The target is a 5'-deoxynucleotidase from a Clostridiaceae bacterium.

Target sequence: MTESVSPFFAMLNRARLINRWSLMRNSRIENVAEHSYLTALIAHSLAVIRDLGHCHADAVRVEPERVYGYALFHDATEIITGDLPTPVKYYDDDIRAAYAKVERIAADQLLDMLPEEMLPYYEGYLRAEEREVDEEVAACLELVNAADRICAWLKCVEETSQGNQEFREAEQGCRRRVEELSLPEAEYFMRVFAPPFAASLDRLIQPRKQQGVEPSAWPKTEEKQ

Starting minibinder sequence: GDRKRELMRELFHLAIAKVEEGDPRYDALFERVKQELKAEAKDDKELVLVLRHYSAEELRRIKMEMIRIANGESDDFSALR

Computed backbone of the complex, before any changes:
């Protein structure tokens, strides 16, 4: 029996064609694929930070590697719907309910492209919000949401560091949205990892004491060669 | 209801225009109408940008196309853009 051809990964690769921040004047356009990449790295780090104990006492632990999939796929339906601004999707209860159904339809279209035997490996990521009653899934989505807000703030930092004043107010708002989570994992990331994002490559590869960051803001660990 | 929300959107567009002209007397109207709309946004700036770039008519059009897709009456996702 000849295996049928699947367009699933070809469709996922089109995430590179979906531009984010479309209402802003961007110095460099961010696409959904690169956003998903950085979101996955940061979301995984938040799970690691949680495992190290920088979290609320009642935080639900999750296997950090599970978080990658939830993060990588969190915006996959935008390949079909486009990247609509939040207020366009949610400005009243009727459009909010309609958009939730549209997202499910888009997710189902992507999942229908998979060979049937592969479906169990992907449906959890593309239908994650339907599984949010599961405590572990909810914890993964919590960390993905935090990473998503951090990524939004980092995009603004990148634009303002390059002189684009259009993002200056957005930077302040995005930072506030991270802080409003009151999530110790995110606070740790912002304190320890975020400051160098505005630095040039030359400054990034210098010894830590030359980067202009207070030594107390960095973990006290020996660096590897 | 819906009529009040449409009026508030129109007042918001007016307030944006007057603030852009440098008339600070409309700052308070801007904030009040923003609160009355109860629109969800990542932050206040995203909401302002949406309300500047989308007319009330265009937002209603997108809503109706979204509902048509949700009900299986359309498969044209490009209509949302």
């Amino acid at each position: 029996m000849t295996e049928s051809v699947s367009p699933f990964f070809a469709m996922l690769n089109r995430a590179r064609l979906i531009n984010r921040w479309s209402l802003m004047r961007n110095s460099r356009i961010e696409n959904v694929a690169e956003h998903s990449y950085l979101t996955a790295l940061i979301a995984h780090s938040l799970a690691v930070i949680r495992d190290l104990g920088h979290c609320h006492a009642d935080a639900v632990r999750v296997e950090p590697e599970r978080v990658y999939g939830y993060a990588l796929f969190h915006d996959a339906t935008e390949i079909i719907t486009g990247d609509l601004p939040t207020p366009v999707k949610y400005y009243d209860d009727d459009i909010r309910a309609a958009y939730a159904k549209v997202e499910r339809i888009a997710a189902d279209q992507l999942l229908d492209m998979l060979p049937e035997e592969m479906l169990p490996y992907y449906e959890g990521y593309l239908r994650a919000e339907e599984r949010e009653v599961d405590e572990e899934v909810a914890a993964c989505l919590e960390l993905v949401n935090a990473a998503d807000r951090i990524c939004a703030w980092l995009k603004c930092v990148e634009e303002t560091s390059q002189g684009n004043q259009e993002f200056r107010e957005a930077e302040q708002g995005c930072r506030r949205r991270v802080e409003e989570l009151s999530l110790p994992e995110a606070e740790y990331f912002m304190r320890v990892f975020a400051p160098p994002f505005a630095a040039s490559l030359d400054r990034l590869i210098q010894p830590r004491k030359q980067q202009g960051v207070e030594p107390s803001a960095w973990p006290k660990t020996e660096e590897k060669q | 209801g819906d009529r009040k929300r449409e009026l508030m959107r129109e007042l918001f567009h007016l307030a944006i225009a007057k603030v852009e002209e440098g008339d600070p007397r409309y700052d308070a109207l801007f904030e009040r109408v923003k609160q009355e709309l109860k629109a969800e946004a990542k932050d206040d700036k995203e909401l302002v940008l949406v309300l500047r770039h989308y007319s009330a008519e265009e937002l209603r059009r997108i809503k109706m196309e979204m509902i048509r897709i949700a009900n299986g009456e359309s498969d044209d996702f490009s209509a949302l853009r």

Every structure and effect described here is a computed prediction, and none rests on a binding measurement.

## Mutant 1: I67V

Q: Does I67V damage the interface between this binder and the target?

A: Yes, binding likely suffers. Binder Ile67, in helix 4, only grazes target Ala98, as does the smaller valine, while binder Glu40 gains contact with target Tyr90. These contacts do not explain the drop. The starting sequence remains the working design.

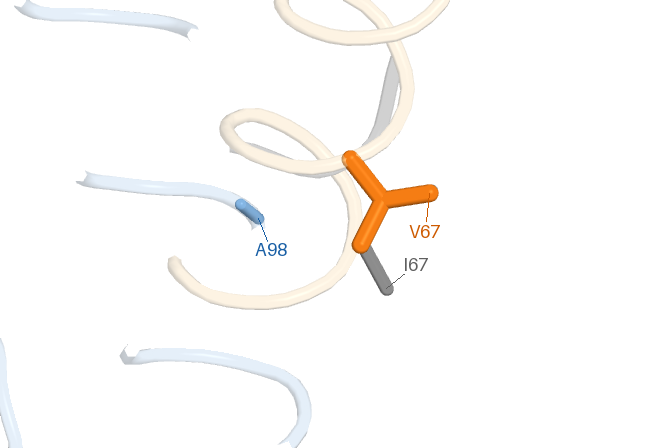
I67V near target Ala98, with the old side chain gray, the new one orange and target residues blue. In every panel, a dashed line is a polar contact in that particular model; the text counts only contacts that most of the models share.

## Mutant 2: D43N, K63F, M66F

Q: Do D43N, K63F and M66F together compromise binding?

A: They don't; predicted binding strengthens greatly, and this becomes the working design. In binder helix 4, Phe63 gives up lysine's salt bridges to target Asp92 and Asp94 but stays against Ile95. Met66 lay on target Ile95, Ala98 and Tyr99, whereas Phe66 meets Leu84, Tyr99 and Val102. Binder loop position 43 has no lasting target contact either way.

The binder also shifts: its Lys4 and Met8 reach target Tyr91, and Met8 also reaches Ile95, while its Leu59 leaves Tyr91 and its Leu49 leaves target Met24. Aromatic rings plausibly suit this hydrophobic surface, but no single edit can take the credit.

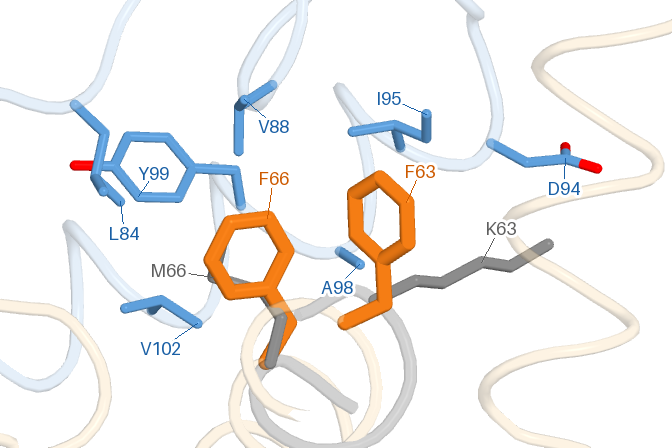
M66F and K63F among target Leu84, Asp94, Ile95, Tyr99 and Val102.

## Mutant 3: L47R

Q: I'm deciding whether to order the L47R mutant. Does it bind better or worse than the working design?

A: Much worse, by prediction. Binder Leu47, in helix 3, rests against target Tyr91, and with arginine no reliable complex emerges. A long, charged side chain probably fits poorly in this nonpolar contact.

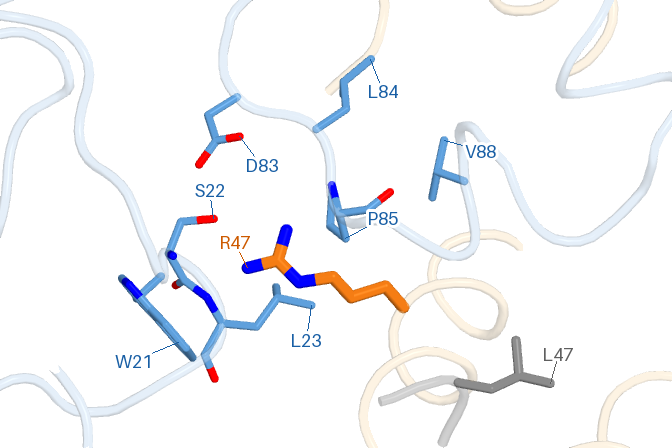
L47R laid onto the earlier design's pose, near target Leu23, Asp83, Pro85 and Val88.

## Mutant 4: R5V

Q: What does R5V do to affinity for the target?

A: It sharply lowers predicted affinity. Binder Arg5, in helix 1, lies against target Asp92, while the valine mutant cannot be placed with confidence. Valine may lack the reach and positive charge that suit an acidic neighbor, and it is also less at home in a helix.

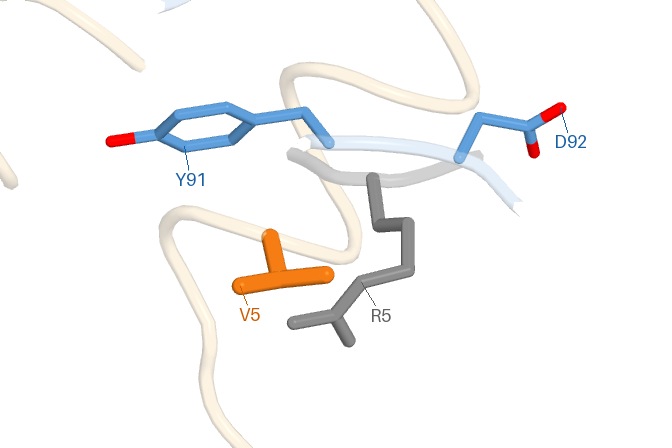
R5V beside target Tyr91 and Asp92.

## Mutant 5: E46S, I67L, I69L

Q: With E46S, I67L and I69L, does the binder become less sticky toward the target?

A: Yes, it is predicted to be far less sticky. In the working design, Glu46 sits on target Pro87, Ile67 brushes Ala98, and Ile69 nestles against Val102 and Ile105. The mutant has no dependable pose, so its contacts are unknown and the loss cannot be assigned to one edit.

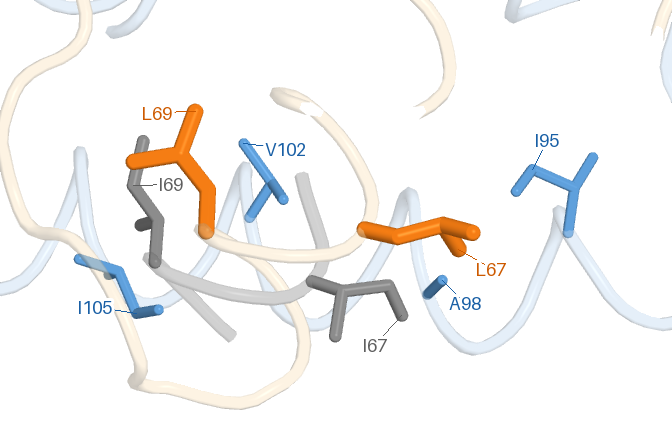
I69L and I67L near target Ile95, Ala98, Val102 and Ile105.

## Mutant 6: K45P

Q: Does K45P strengthen binding to the target?

A: Yes, modelled binding strengthens, and K45P joins the working design. Binder Lys45 leans on target Glu169, which proline scarcely reaches, so contacts do not account for the gain. The position is at the start of helix 3, where proline's rigid ring may help set the backbone.

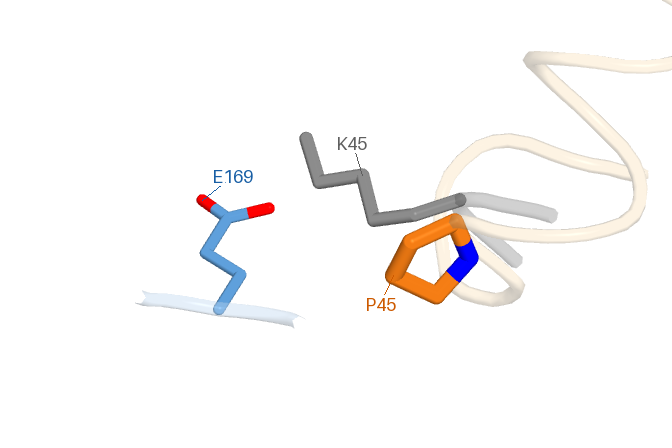
K45P beside target Glu169.

## Mutant 7: H13K, F66M, F77Y

Q: Would you say that H13K, F66M and F77Y damage the interface?

A: Yes, binding likely suffers badly. Binder His13 hydrogen-bonds to target Asp94, but lysine finds no steady partner. Met66 trades the phenylalanine's contacts with target Leu84 and Val102 for Ile95 and Ala98. In the binder's final loop, Tyr77 keeps target Ile80 and Thr81 and hydrogen-bonds to Gln109, but loses Val102 and Ala106.

Also gone are binder Met8's contact with target Ile95, binder Arg9's salt bridge to target Asp94 and binder Asp44's hydrogen bond to target Tyr91. The new hydrogen bond apparently cannot offset all this, though the edits' separate effects are unknown.

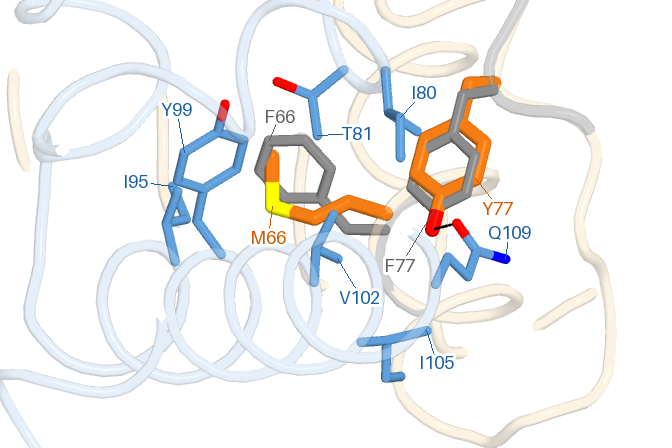
F77Y and F66M among target Ile80, Thr81, Tyr99, Val102 and Gln109.

## Mutant 8: H53Y

Q: Can you tell me if H53Y compromises binding?

A: Yes, predicted binding is compromised. Histidine and tyrosine at this spot in binder helix 3 both lie on target Leu23. Binder Leu47 and Leu59 even gain contacts, with target Pro87 and Val88 respectively, so the contacts leave the decline unexplained.

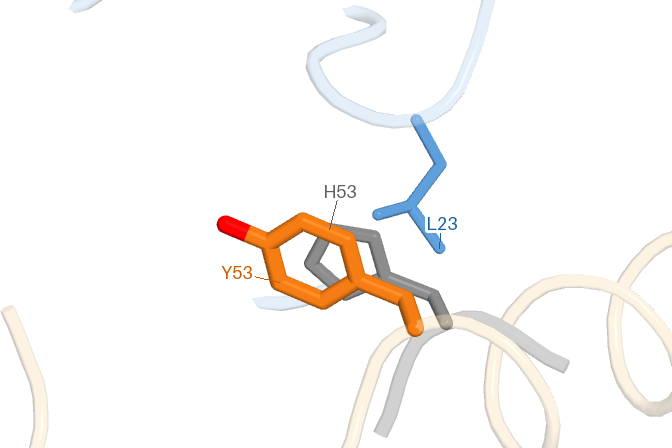
H53Y beside target Leu23.

## Mutant 9: E46M

Q: If I order the E46M mutant, should it bind better or worse than the working design?

A: Worse; computed binding drops steeply. Methionine keeps binder Glu46's contact with target Pro87 and adds Met24. Despite some gains elsewhere, binder Arg5, Met8 and Arg9 lose their respective contacts with target Asp92, Ile95 and Asp94. Replacing the glutamate in helix 3 seems to unsettle the way helix 1 sits.

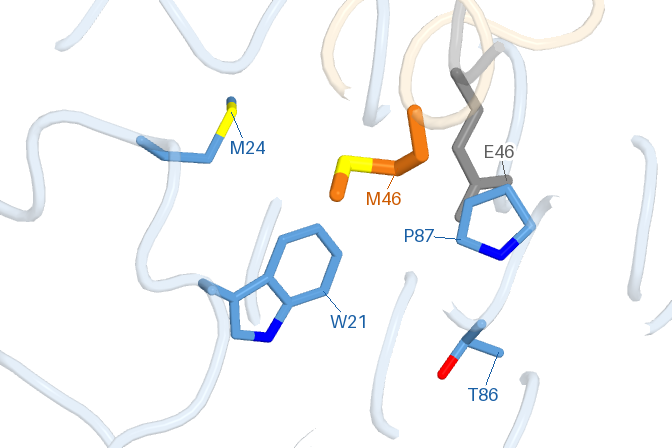
E46M near target Trp21, Met24, Thr86 and Pro87.

## Mutant 10: V50Y

Q: How does V50Y affect affinity for the target?

A: It lowers predicted affinity a great deal. Binder Val50, in helix 3, tucks against target Pro85, Pro87 and Val88. Tyrosine loses Val88, reaches Leu23 and hydrogen-bonds to Asp83. Binder Arg5 moves from target Asp92 to Tyr90 and Tyr91, while binder Met8 and Arg9 let go of target Ile95 and Asp94. The ring is probably too bulky for the space that valine fills.

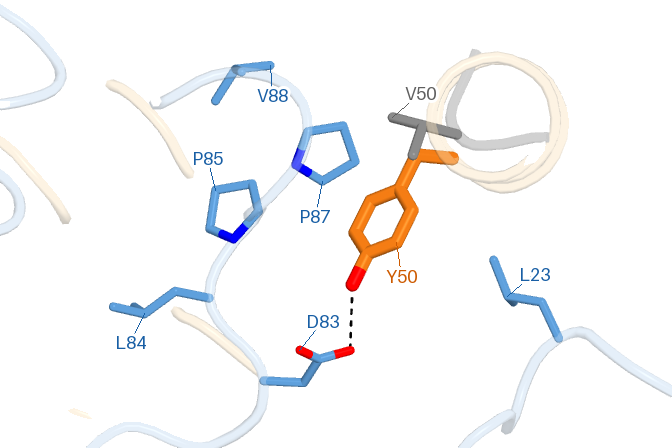
V50Y among target Leu23, Asp83, Pro85, Pro87 and Val88.

## Mutant 11: E46W

Q: With E46W, does the binder become less sticky toward the target?

A: Yes, far less sticky in the prediction. Binder Glu46 rests on target Pro87, but tryptophan yields no trustworthy arrangement of the pair. Like methionine, it removes the charge and adds a hydrophobic group, which this position may tolerate poorly.

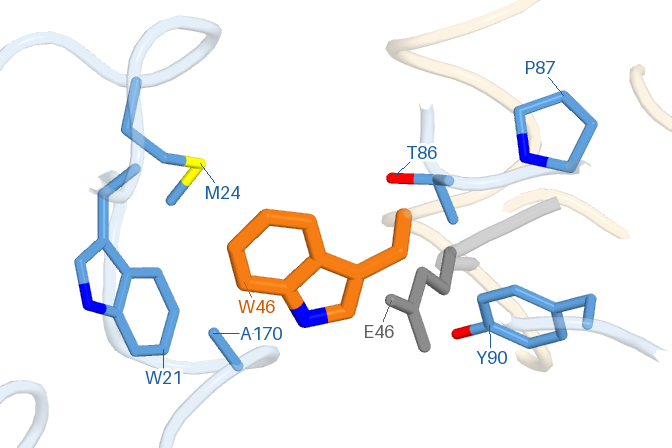
E46W near target Trp21, Met24, Pro87 and Tyr90.

## Mutant 12: F12H, E46I, F66I

Q: Do F12H, E46I and F66I strengthen binding?

A: No, modelled binding gets much weaker. Binder Phe12, in helix 1, covers target Asp94, Ile95 and Ala98; histidine instead meets Tyr91, Asp92 and Ile95, hydrogen-bonding to Asp92. Binder Ile46 stays on target Pro87, while binder Ile66 keeps target Tyr99 and gains Ala98 but loses Leu84 and Val102.

New contacts form elsewhere, yet binder Lys4, Arg5 and Met8 slip off target Tyr91, Asp92 and Ile95 respectively. Poorer hydrophobic packing is a plausible cause, but any of the edits could be responsible.

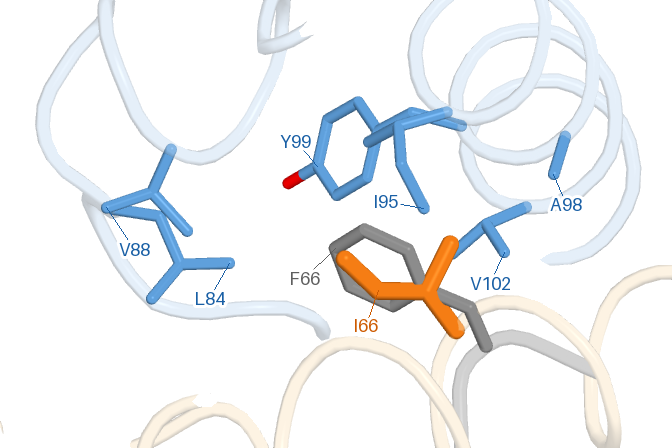
F66I among target Leu84, Ala98, Tyr99 and Val102.

## Mutant 13: F66Y

Q: Can you say whether F66Y damages the interface?

A: Yes, binding likely suffers severely. Binder Phe66 fits against target Leu84, Tyr99 and Val102, and adding just a hydroxyl leaves the binding mode uncertain. This largely nonpolar pocket may offer neither room nor a hydrogen-bond partner for it. Since the methionine and isoleucine mutants also lose Leu84 and Val102, phenylalanine's particular shape appears to matter.

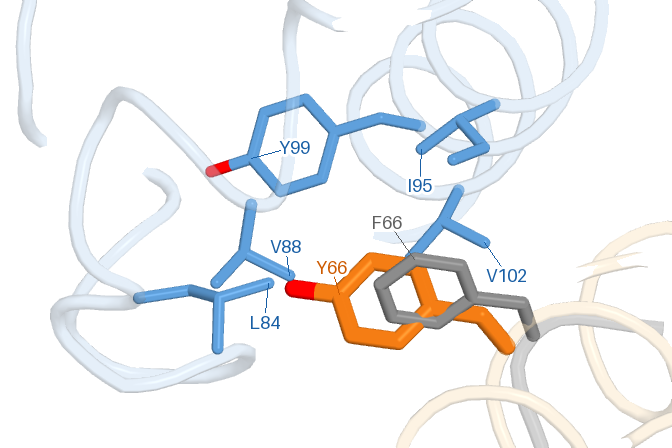
F66Y among target Leu84, Val88, Ile95, Tyr99 and Val102.

## Mutant 14: M8F

Q: Does M8F compromise binding?

A: Yes, predicted binding is heavily compromised. Both side chains in binder helix 1 touch target Tyr91 and Ile95, but with phenylalanine, binder Arg5 moves from target Asp92 to Tyr91. A rigid ring may fit less well than flexible methionine, although the contacts change little for so large a drop.

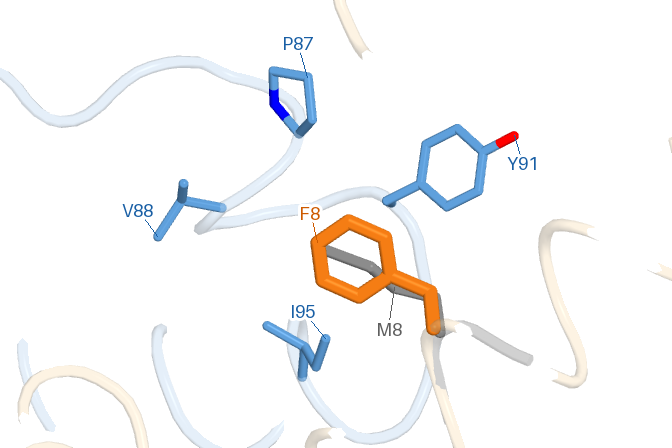
M8F near target Pro87, Val88, Tyr91 and Ile95.

## Mutant 15: Y54L

Q: I'm considering the Y54L mutant. Does it bind better or worse than the working design?

A: Worse; expected binding falls a long way. Binder Tyr54, in the loop after helix 3, lies against target Pro85 and Val88, whereas the leucine mutant settles into no convincing pose. Aromatic faces pack well on proline rings, and leucine probably cannot supply that flat surface.

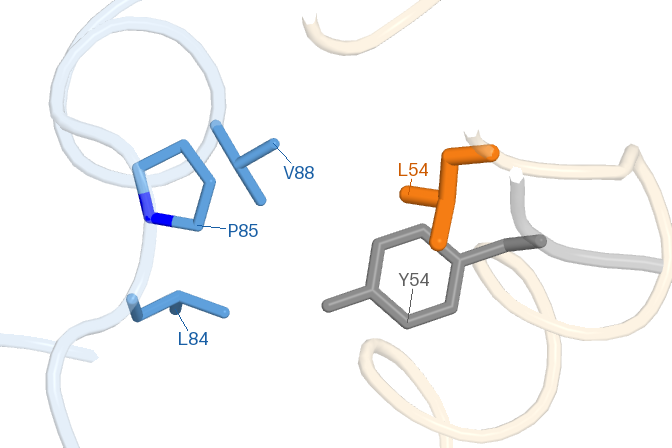
Y54L near target Leu84, Pro85 and Val88.

## Mutant 16: I67Y

Q: What does I67Y do to affinity?

A: It raises predicted affinity, and I67Y is carried into the working design. Binder Ile67 only skims target Ala98, and tyrosine makes no lasting target contact. As with valine here, the interface does not explain the result; an effect within the binder is possible.

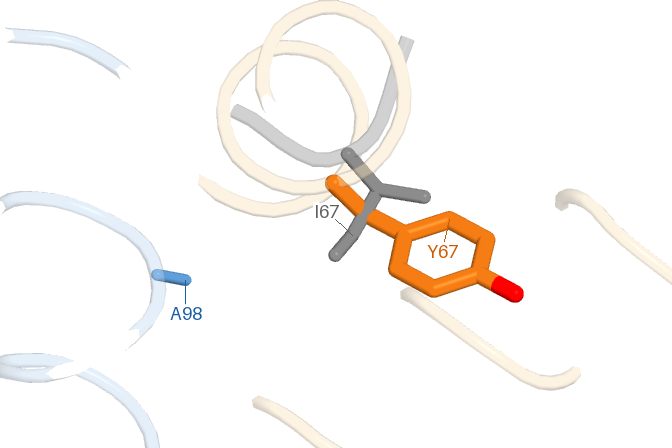
I67Y near target Ala98.

## Mutant 17: F77R

Q: With F77R, is the binder less sticky toward the target?

A: Yes, it is computed to be much less sticky. Binder Phe77 spans target Ile80, Thr81, Val102, Ile105, Ala106 and Gln109, and arginine holds on to none of them. The pose shifts, parting binder Tyr54 from target Val88 and binder Ile69 from target Ile105. The ring seems to be a hydrophobic anchor that a charged group cannot replace.

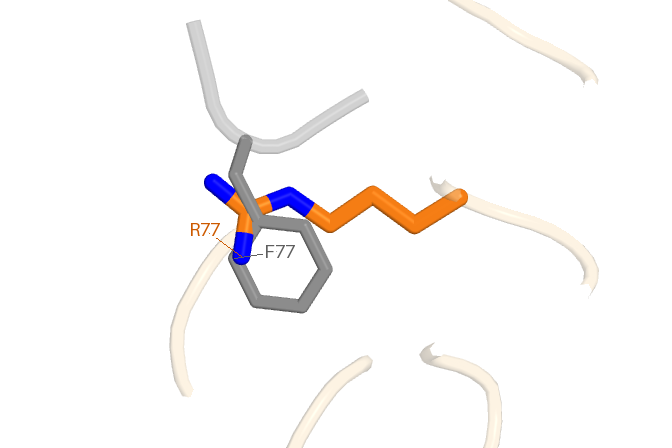
F77R with the old binder laid onto the new pose, and no target residue close enough to be drawn.

## What this target wants

The best design carries D43N, K45P, K63F, M66F and I67Y. It is predicted to bind far better than the starting design, with a confidently modelled interface.

Final sequence: GDRKRELMRELFHLAIAKVEEGDPRYDALFERVKQELKAEAKNDPELVLVLRHYSAEELRRIFMEFYRIANGESDDFSALR

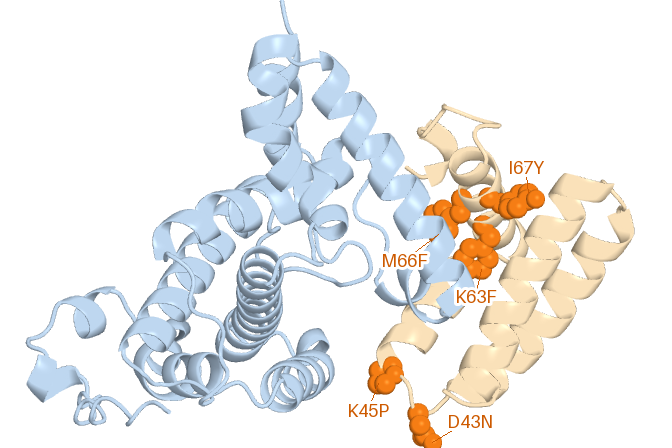
The final complex, with the target pale blue, the binder pale orange and side chains that differ from the start as orange spheres.

The predictions favor an aromatic, hydrophobic center: binder Phe66 against target Leu84, Val88, Ile95, Tyr99 and Val102, and binder Phe77 on the patch around target Ile80 and Val102. Binder Phe12, Phe63 and Ile69 add to this packing, though none is tested alone. Around target Pro85, Pro87 and Val88, they favor the binder's small Val50, aromatic Tyr54 and charged Glu46, with His53 on target Leu23.

Target Tyr91 appears to suit the binder's flexible Met8 and nonpolar Leu47. Beside it, acidic target Asp92 and Asp94 are met by binder Arg5, Arg9 and His13. Binder Pro45 and Tyr67 are favored despite making little or no target contact.

The predictions argue against a positive charge at binder positions 47 or 77, a hydroxyl on the ring at 66, aromatic bulk at 8 or 50, and hydrophobic replacements at 5 or 46. They also discourage trading existing packing for a new hydrogen bond, since each mutant that does so is predicted to bind much worse.